# Mutating a nanobody against the diacylglycerol kinase delta PH domain

Target, the PH domain of mouse diacylglycerol kinase delta: TILKEGMLTKQNNSFQRSKRRYFKLRGRTLYYAKTAKSIIFDEVDLTDASVAESSTKNVNNSFTVITPCRKLILCADNRKEMEDWIAALKTVQN

Starting nanobody: EVQLVESGGGLVQPGGSLRLSCAASGFTFSTYYDAWFRQAPGKEREGVSGISTRLRETYYADSVKGRFTISSDNAKNTVYLQMNSLRPEDTAVYYCARKPYYYRGLDDETDLPYWGKGTLVTVSS

Computed backbone of the complex, before any changes:
């Protein structure tokens, strides 16, 4: 069952262009693809993940997902969406 | 050493059926995502269907939903695409591709790491 899905802006690092990706949260896996209809996606295993709102001077509605293998910096379109994403991600951490 | 080999392509009339096979060999990782792509002459390659062994899920492009079925036989290291109700617009070279579940092609904007050579499907009267 999909717990949450939608477009987010994904940053790879501070010197690279951000990209819009369609994210899906199902079980303990976060997926992202170019579009909602894409059959190709990357997976993020959320085992031992942490999530928190990011503090970034030039980016609003940003949150960070950290796993043992990855760090994702994601931006929602508005604060409510950011808070909803953080809440959803926290439910799969436990 | 790693290899994906497609078979089962051919000429078929509209409304007909074909079953494509993708035999995999030489791979050392145990969890992966397999996908079928197709490319018609003069068009960009497009995704058709995918199957994830880790997630136990299947995926389909809207244009083939209800007509195509992807499946796998892990004992034979083979992925299948059953294509029913074929239309002329399904004419293309069909490729299978594979990635390990941890592959992050979208971060690097790269294609999947392993591809077959393709098999031609022609749907014509």
């Amino acid at each position: 069952t999909i717990l949450k899905e939608g477009m987010l802006t994904k940053q790879n690092n501070s010197f690279q262009r951000s990209k819009r990706r369609y994210f899906k949260l199902r079980g303990r896996t976060l997926y992202y693809a170019k579009t909602a209809k894409s059959i190709i996606f990357d997976e993020v295993d959320l085992t031992d993940a942490s999530v928190a709102e990011s503090s970034t001077k030039n980016v609003n509605n940003s949150f960070t997902v950290i796993t043992p293998c990855r760090k994702l910096i994601l931006c929602a379109d508005n604060r409510k969406e950011m808070e909803d994403w953080i809440a959803a991600l926290k439910t799969v951490q436990n | 050493e790693v290899q994906l080999v497609e078979s089962g392509g051919g000429l078929v009339q509209p409304g007909g059926s074909l079953r494509l096979s993708c035999a995999a060999s030489g791979f050392t990782f145990s969890t992966y995502y397999d996908a079928w792509f197709r490319q018609a002459p003069g068009k960009e390659r497009e995704g058709v269907s995918g199957i994830s062994t880790r997630l136990r899920e299947t995926y389909y492009a809207d244009s083939v939903k209800g007509r195509f079925t992807i499946s796998s036989d892990n004992a034979k290291n083979t992925v299948y695409l059953q294509m029913n109700s074929l239309r002329p617009e399904d004419t293309a070279v069909y490729y299978c591709a594979r990635k390990p579940y941890y592959y992050r092609g979208l971060d690097d904007e790269t294609d999947l790491p392993y591809w077959g050579k393709g098999t031609l499907v022609t749907v014509s009267s």

The site centers on the target's hydrophobic loop residues I39, I40 and F41. Around them lie polar T29 and Y31, acidic D42 and E43, and basic K10, R21, K34, K37 and R70.

Numbering is sequential along each chain, and all mutations are in the nanobody. Structures and effects on binding are computed, not measured. Each variant is compared with the parent sequence, meaning the best design so far.

## Variant 1

Following L55→R + K99→R, the complex is predicted to be much less stable. In the parent, CDR2's L55 packs against target Y31 and F41, while CDR3's K99 hydrogen-bonds to the F41 backbone. The variant has no reliable pose, so neither arginine can be singled out.

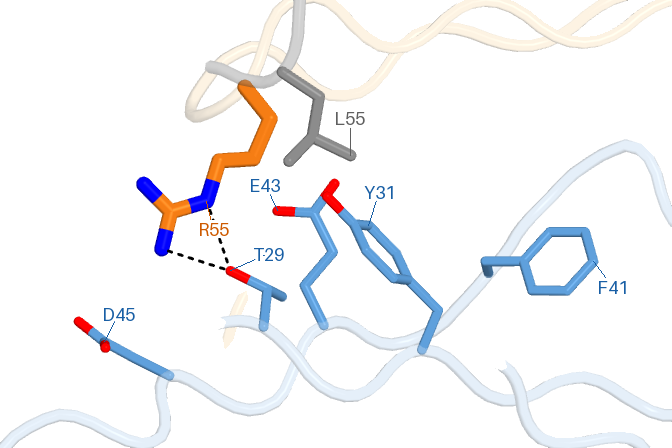
L55→R near target Y31, F41 and E43, with the old side chain gray, the new one orange and the target blue. In every panel, a dashed line is a polar contact in that particular model; a bond that most other predictions lack is treated as absent in the text.

## Variant 2

Under E57→D + Y59→I, predicted binding is worse. In CDR2, E57 pairs with target R26 and Y59 rests on target I39 and F41. Shorter side chains may not reach these partners, though the new placement is uncertain.

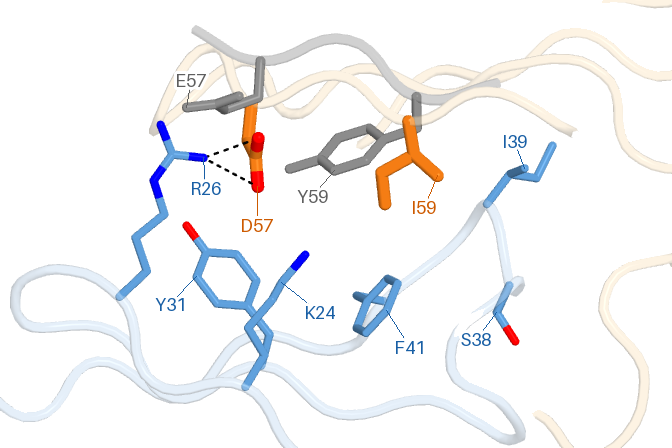
E57→D + Y59→I near target R26, I39 and F41.

## Variant 3

Carrying Y33→I + Y103→W + L112→W, the modelled complex appears far less stable. CDR1's Y33 hydrogen-bonds to the target's I39 backbone and packs on I40 and F41. In CDR3, L112 also meets target I40, and Y103 grazes D42. Isoleucine cannot make that hydrogen bond and the tryptophans may crowd the site, but no dependable pose confirms this.

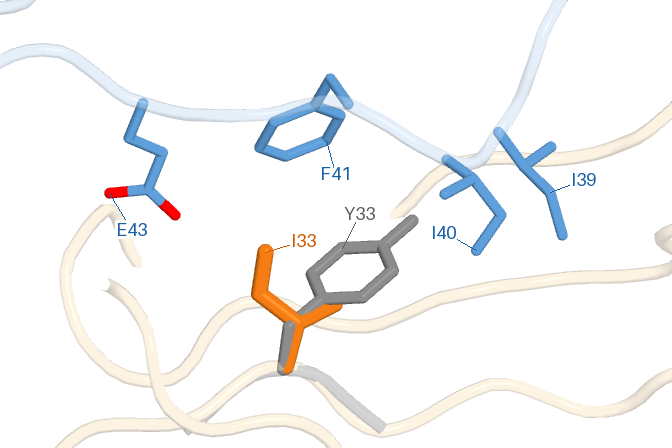
Y33→I overlaid on the parent's pose, near target I39, I40 and F41.

## Variant 4

With Y103→H + R104→Y + G105→H, predicted binding comes out much weaker, with no settled pose. The parent's R104 lies against target R70 despite their like charges, and G105's backbone hydrogen-bonds to target D42. Replacing glycine may strain CDR3, outweighing any relief from repulsion.

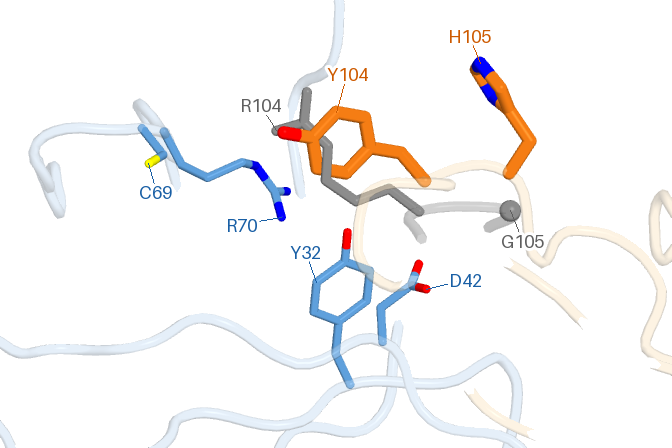
R104→Y + G105→H near target D42 and R70.

## Variant 5

Following K99→R + Y101→S + R104→Y, the computed complex is far less stable. These mutations alter K99's bond to the target backbone, Y101's glancing contact with target E43 and R104's contact with target R70. Without a trustworthy pose, the cause stays open.

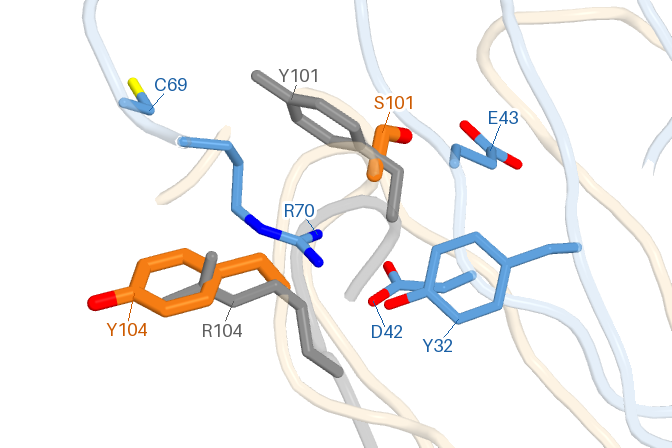
R104→Y + Y101→S near target D42, E43 and R70.

## Variant 6

Under Y101→R + Y103→E + G105→S, binding is expected to be worse. Both tyrosines only skim the target's acidic pair. Glutamate could repel target D42, and serine could distort the backbone that bonds to it, but the geometry is unresolved.

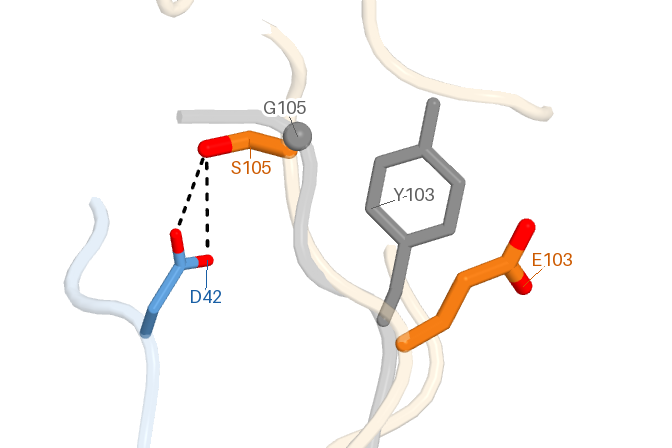
G105→S + Y103→E near target D42.

## Variant 7

Carrying L55→F + Y59→D, the modelled complex appears much less stable and lacks a clear pose. Both original residues pack on target F41. Aspartate plausibly suits that hydrophobic surface poorly, though the bulkier phenylalanine could also contribute.

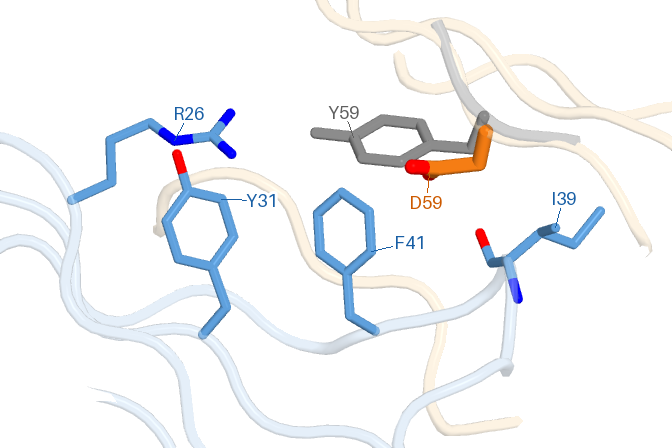
Y59→D overlaid on the parent's pose, near target Y31, I39 and F41.

## Variant 8

With Y33→K + S52→N + Y102→G, predicted binding comes out stronger. K33 trades tyrosine's packing and bond to the target's I39 backbone for a bond to the F41 backbone and salt bridges with D42 and E43. In CDR2, N52 hydrogen-bonds to target E43, which serine only brushed. Position 102 has no steady contact either way.

The pose shifts. The nanobody's A35 now packs on target I40, F37 moves from I40 to I39, and E57 bonds to target Y31, while R54 loses its bridge to E43. Better pairing with the acidic patch probably helps, though no mutation is tested alone. This becomes the parent sequence.

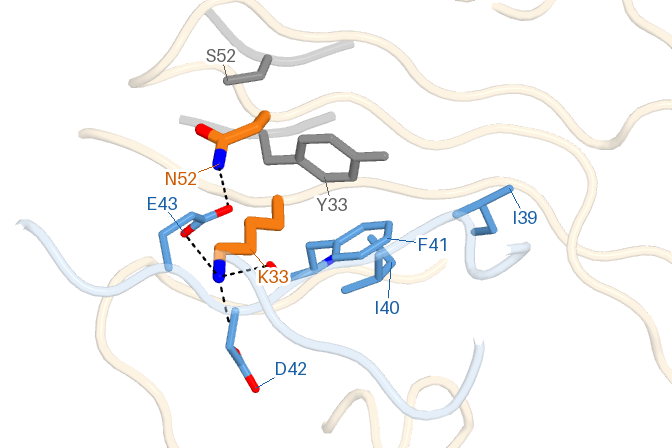
Y33→K + S52→N near target F41, D42 and E43.

## Variant 9

Following F29→L + L55→R, the complex is predicted to be more stable. CDR1 position 29 makes no lasting contact before or after. L55 only packs on target Y31 and E43, whereas R55 hydrogen-bonds to T29 and Y31 and packs on T29 and E43. The nanobody's F37 and L112 also regain target I40.

A long hydrogen-bond donor seems to suit this polar edge. L55→R also appears in variant 1, but with a different companion mutation and parent, so context may matter. Both mutations carry forward into the new parent sequence.

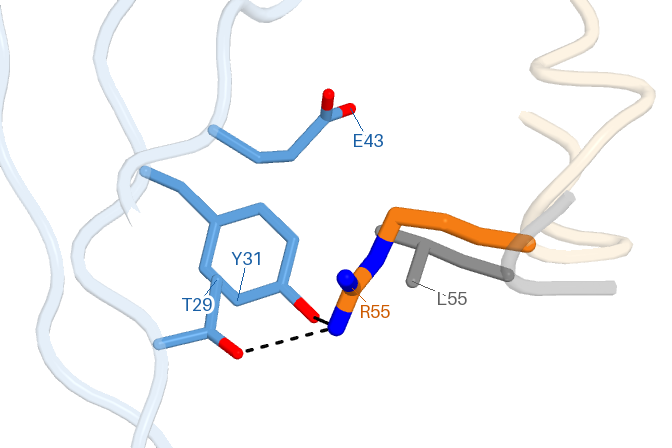
L55→R near target T29, Y31 and E43.

## Variant 10

Under K33→Y + T110→N, predicted binding is far worse. Tyrosine packs on target F41 but gives up lysine's backbone bond and salt bridges. CDR3's T110 lightly touches a broad stretch of target, while N110 has no steady contact. The pose shifts, and new bridges from R55 and K99 to the target's acidic pair apparently cannot compensate.

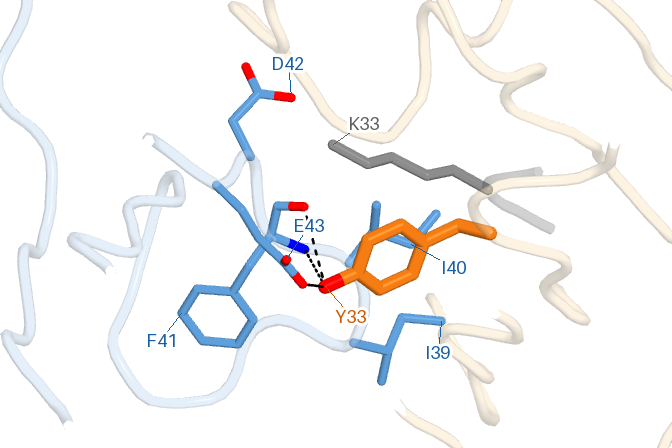
K33→Y near target F41, D42 and E43.

## Variant 11

Carrying G50→V + D108→W, the modelled complex appears much less stable. CDR2's V50 packs on target I39, which glycine only grazed. CDR3's W108 abandons aspartate's salt bridge with target R21 to contact I40, F41 and D42. In the shifted pose, K33 loses target D42 and A35 loses I40, suggesting that added bulk displaces useful contacts.

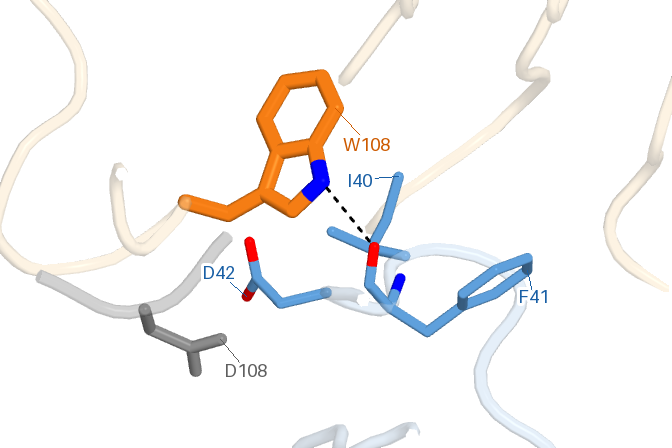
D108→W near target I40, F41 and D42, with the parent overlaid on the new pose.

## Variant 12

With R55→V + Y59→W + L112→N, predicted binding comes out far weaker. V55 packs but cannot hydrogen-bond to target T29 or Y31. W59 keeps target F41 but swaps I39 for Y31, and N112 leaves I40. As the pose moves, K33 also loses its bonds to target F41 and E43, so the damage may be spread widely.

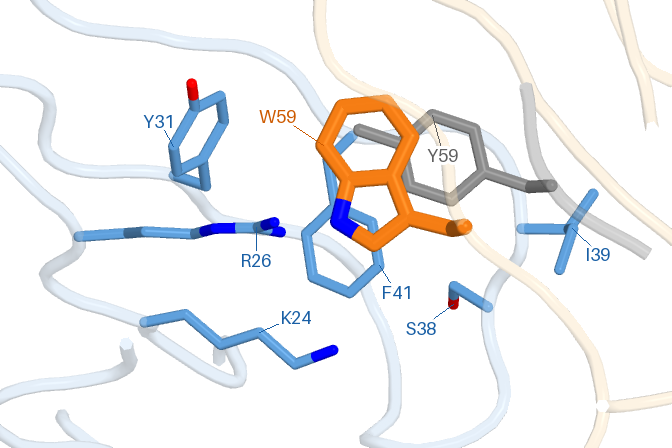
Y59→W near target Y31, I39 and F41.

## Variant 13

Following K33→Q + R55→H, the computed complex is less stable. Q33 still hydrogen-bonds to the target's F41 backbone and reaches E43, but forms no salt bridges. H55 bonds to target T29 and E43, and the shifted pose takes A35 and F37 off target I40. Hydrogen bonds alone may not replace the positive charges.

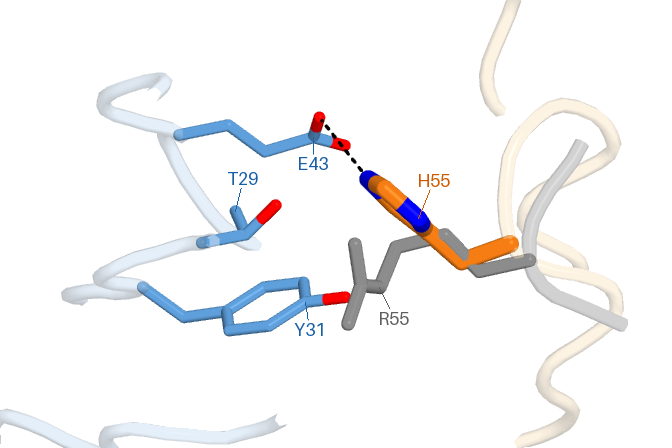
R55→H near target T29, Y31 and E43, with the parent overlaid on the new pose.

## Variant 14

Under A35→P + L112→S, binding is expected to be much worse, and no credible pose emerges. Both parent residues pack on target I40. Serine offers little hydrophobic surface, and proline may disturb the nanobody's backbone.

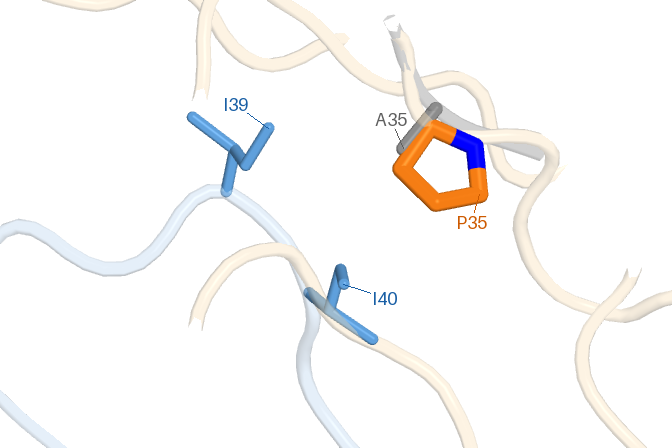
A35→P overlaid on the parent's pose, near target I39 and I40.

## Variant 15

Carrying K33→Y + R55→L, the modelled complex appears far less stable, with no reliable placement. These reversions remove the side chains that bridge the target's acidic pair and bond to its T29 and Y31. That supports their joint importance without separating them.

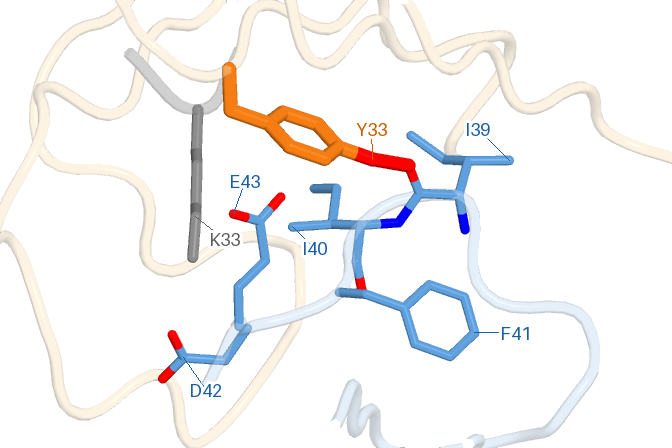
K33→Y near target I40, F41, D42 and E43.

## Variant 16

With K33→Y + R55→L + T110→N, predicted binding comes out much weaker. The pose is again uncertain. Changing the lightly contacting T110 does not rescue the two reversions, which are costly without it.

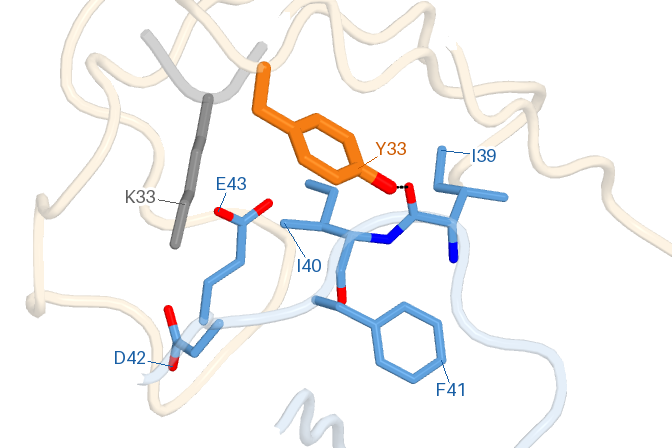
K33→Y beside the target stretch from I39 to E43.

## Variant 17

Following Y32→R + Y59→L + T110→P, the complex is predicted to be less stable. The nanobody's R32 loses tyrosine's faint contact with target E43. L59 retains target I39 and F41, and P110 packs on target R21, A33 and K34. Elsewhere, F37 loses target I40 and E57 stops packing on Y31, but these mixed changes do not clearly explain the result.

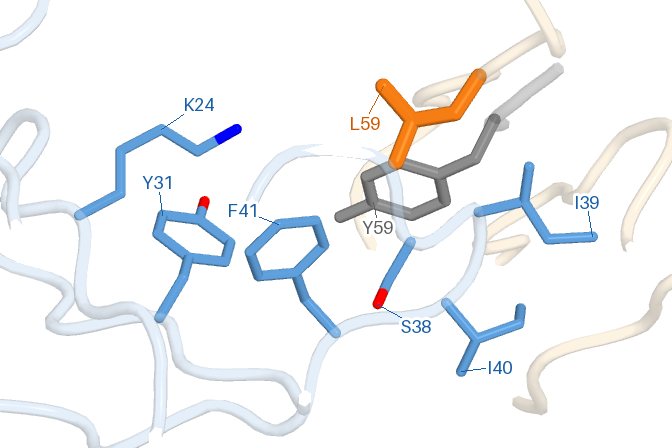
Y59→L near target Y31, I39 and F41.

## Variant 18

Under A35→N + Y59→F, predicted binding is far worse. Asparagine puts a larger, polar group where alanine meets target I40. Phenylalanine keeps the ring that covers target I39 and F41 but drops its hydroxyl. With the pose unresolved, either could be responsible.

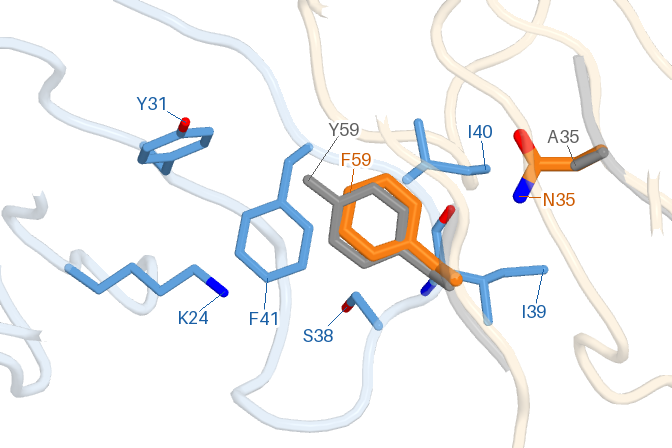
Y59→F + A35→N overlaid on the parent's pose, near target I39, I40 and F41.

## Variant 19

Carrying R55→E + D108→F, the modelled complex appears much less stable. E55 loses arginine's hydrogen bonds and puts negative charge beside target E43. F108 packs on target I40 and D42 instead of bridging to R21. Both mutations plausibly spoil the charge match.

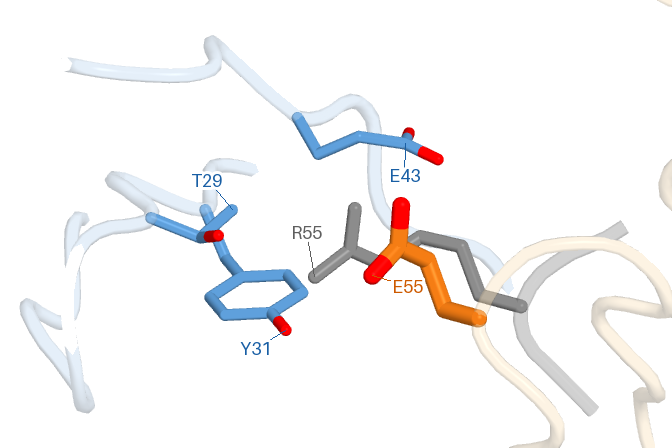
R55→E near target T29, Y31 and E43.

## What this target wants from a binder

The best design is variant 9, which carries F29→L + Y33→K + S52→N + L55→R + Y102→G. It has a confidently modelled interface and is predicted to bind far better than the start.

Final nanobody: EVQLVESGGGLVQPGGSLRLSCAASGFTLSTYKDAWFRQAPGKEREGVSGINTRRRETYYADSVKGRFTISSDNAKNTVYLQMNSLRPEDTAVYYCARKPYGYRGLDDETDLPYWGKGTLVTVSS

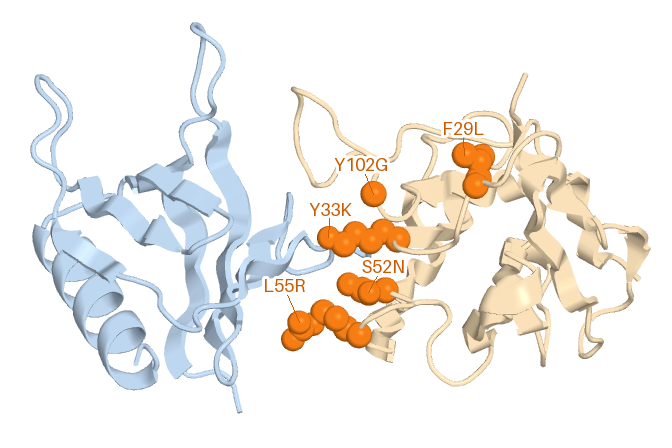
The final complex, with the target pale blue, the nanobody pale orange and mutated side chains as orange spheres.

The predictions favor hydrophobic cover for target I39, I40 and F41, supplied by the nanobody's small A35 together with F37, Y59 and L112. Beside this patch, they favor positive charge and hydrogen-bond donors. K33 bridges target D42 and E43 while bonding to the F41 backbone, N52 bonds to E43, and R55 reaches T29 and Y31.

The target's basic rim takes acidic partners: nanobody D62 pairs with K37, D108 with R21, E109 with K10 and R70, and D111 with K34.

Since every variant combines mutations, single-position rules remain inferences. The predictions argue against removing the positive charges at 33 and 55, putting aromatics at 108, or placing polar residues at 35 and 112. Every variant that replaces Y59 also fares worse. Extra packing is unlikely to pay when it displaces well-matched charges.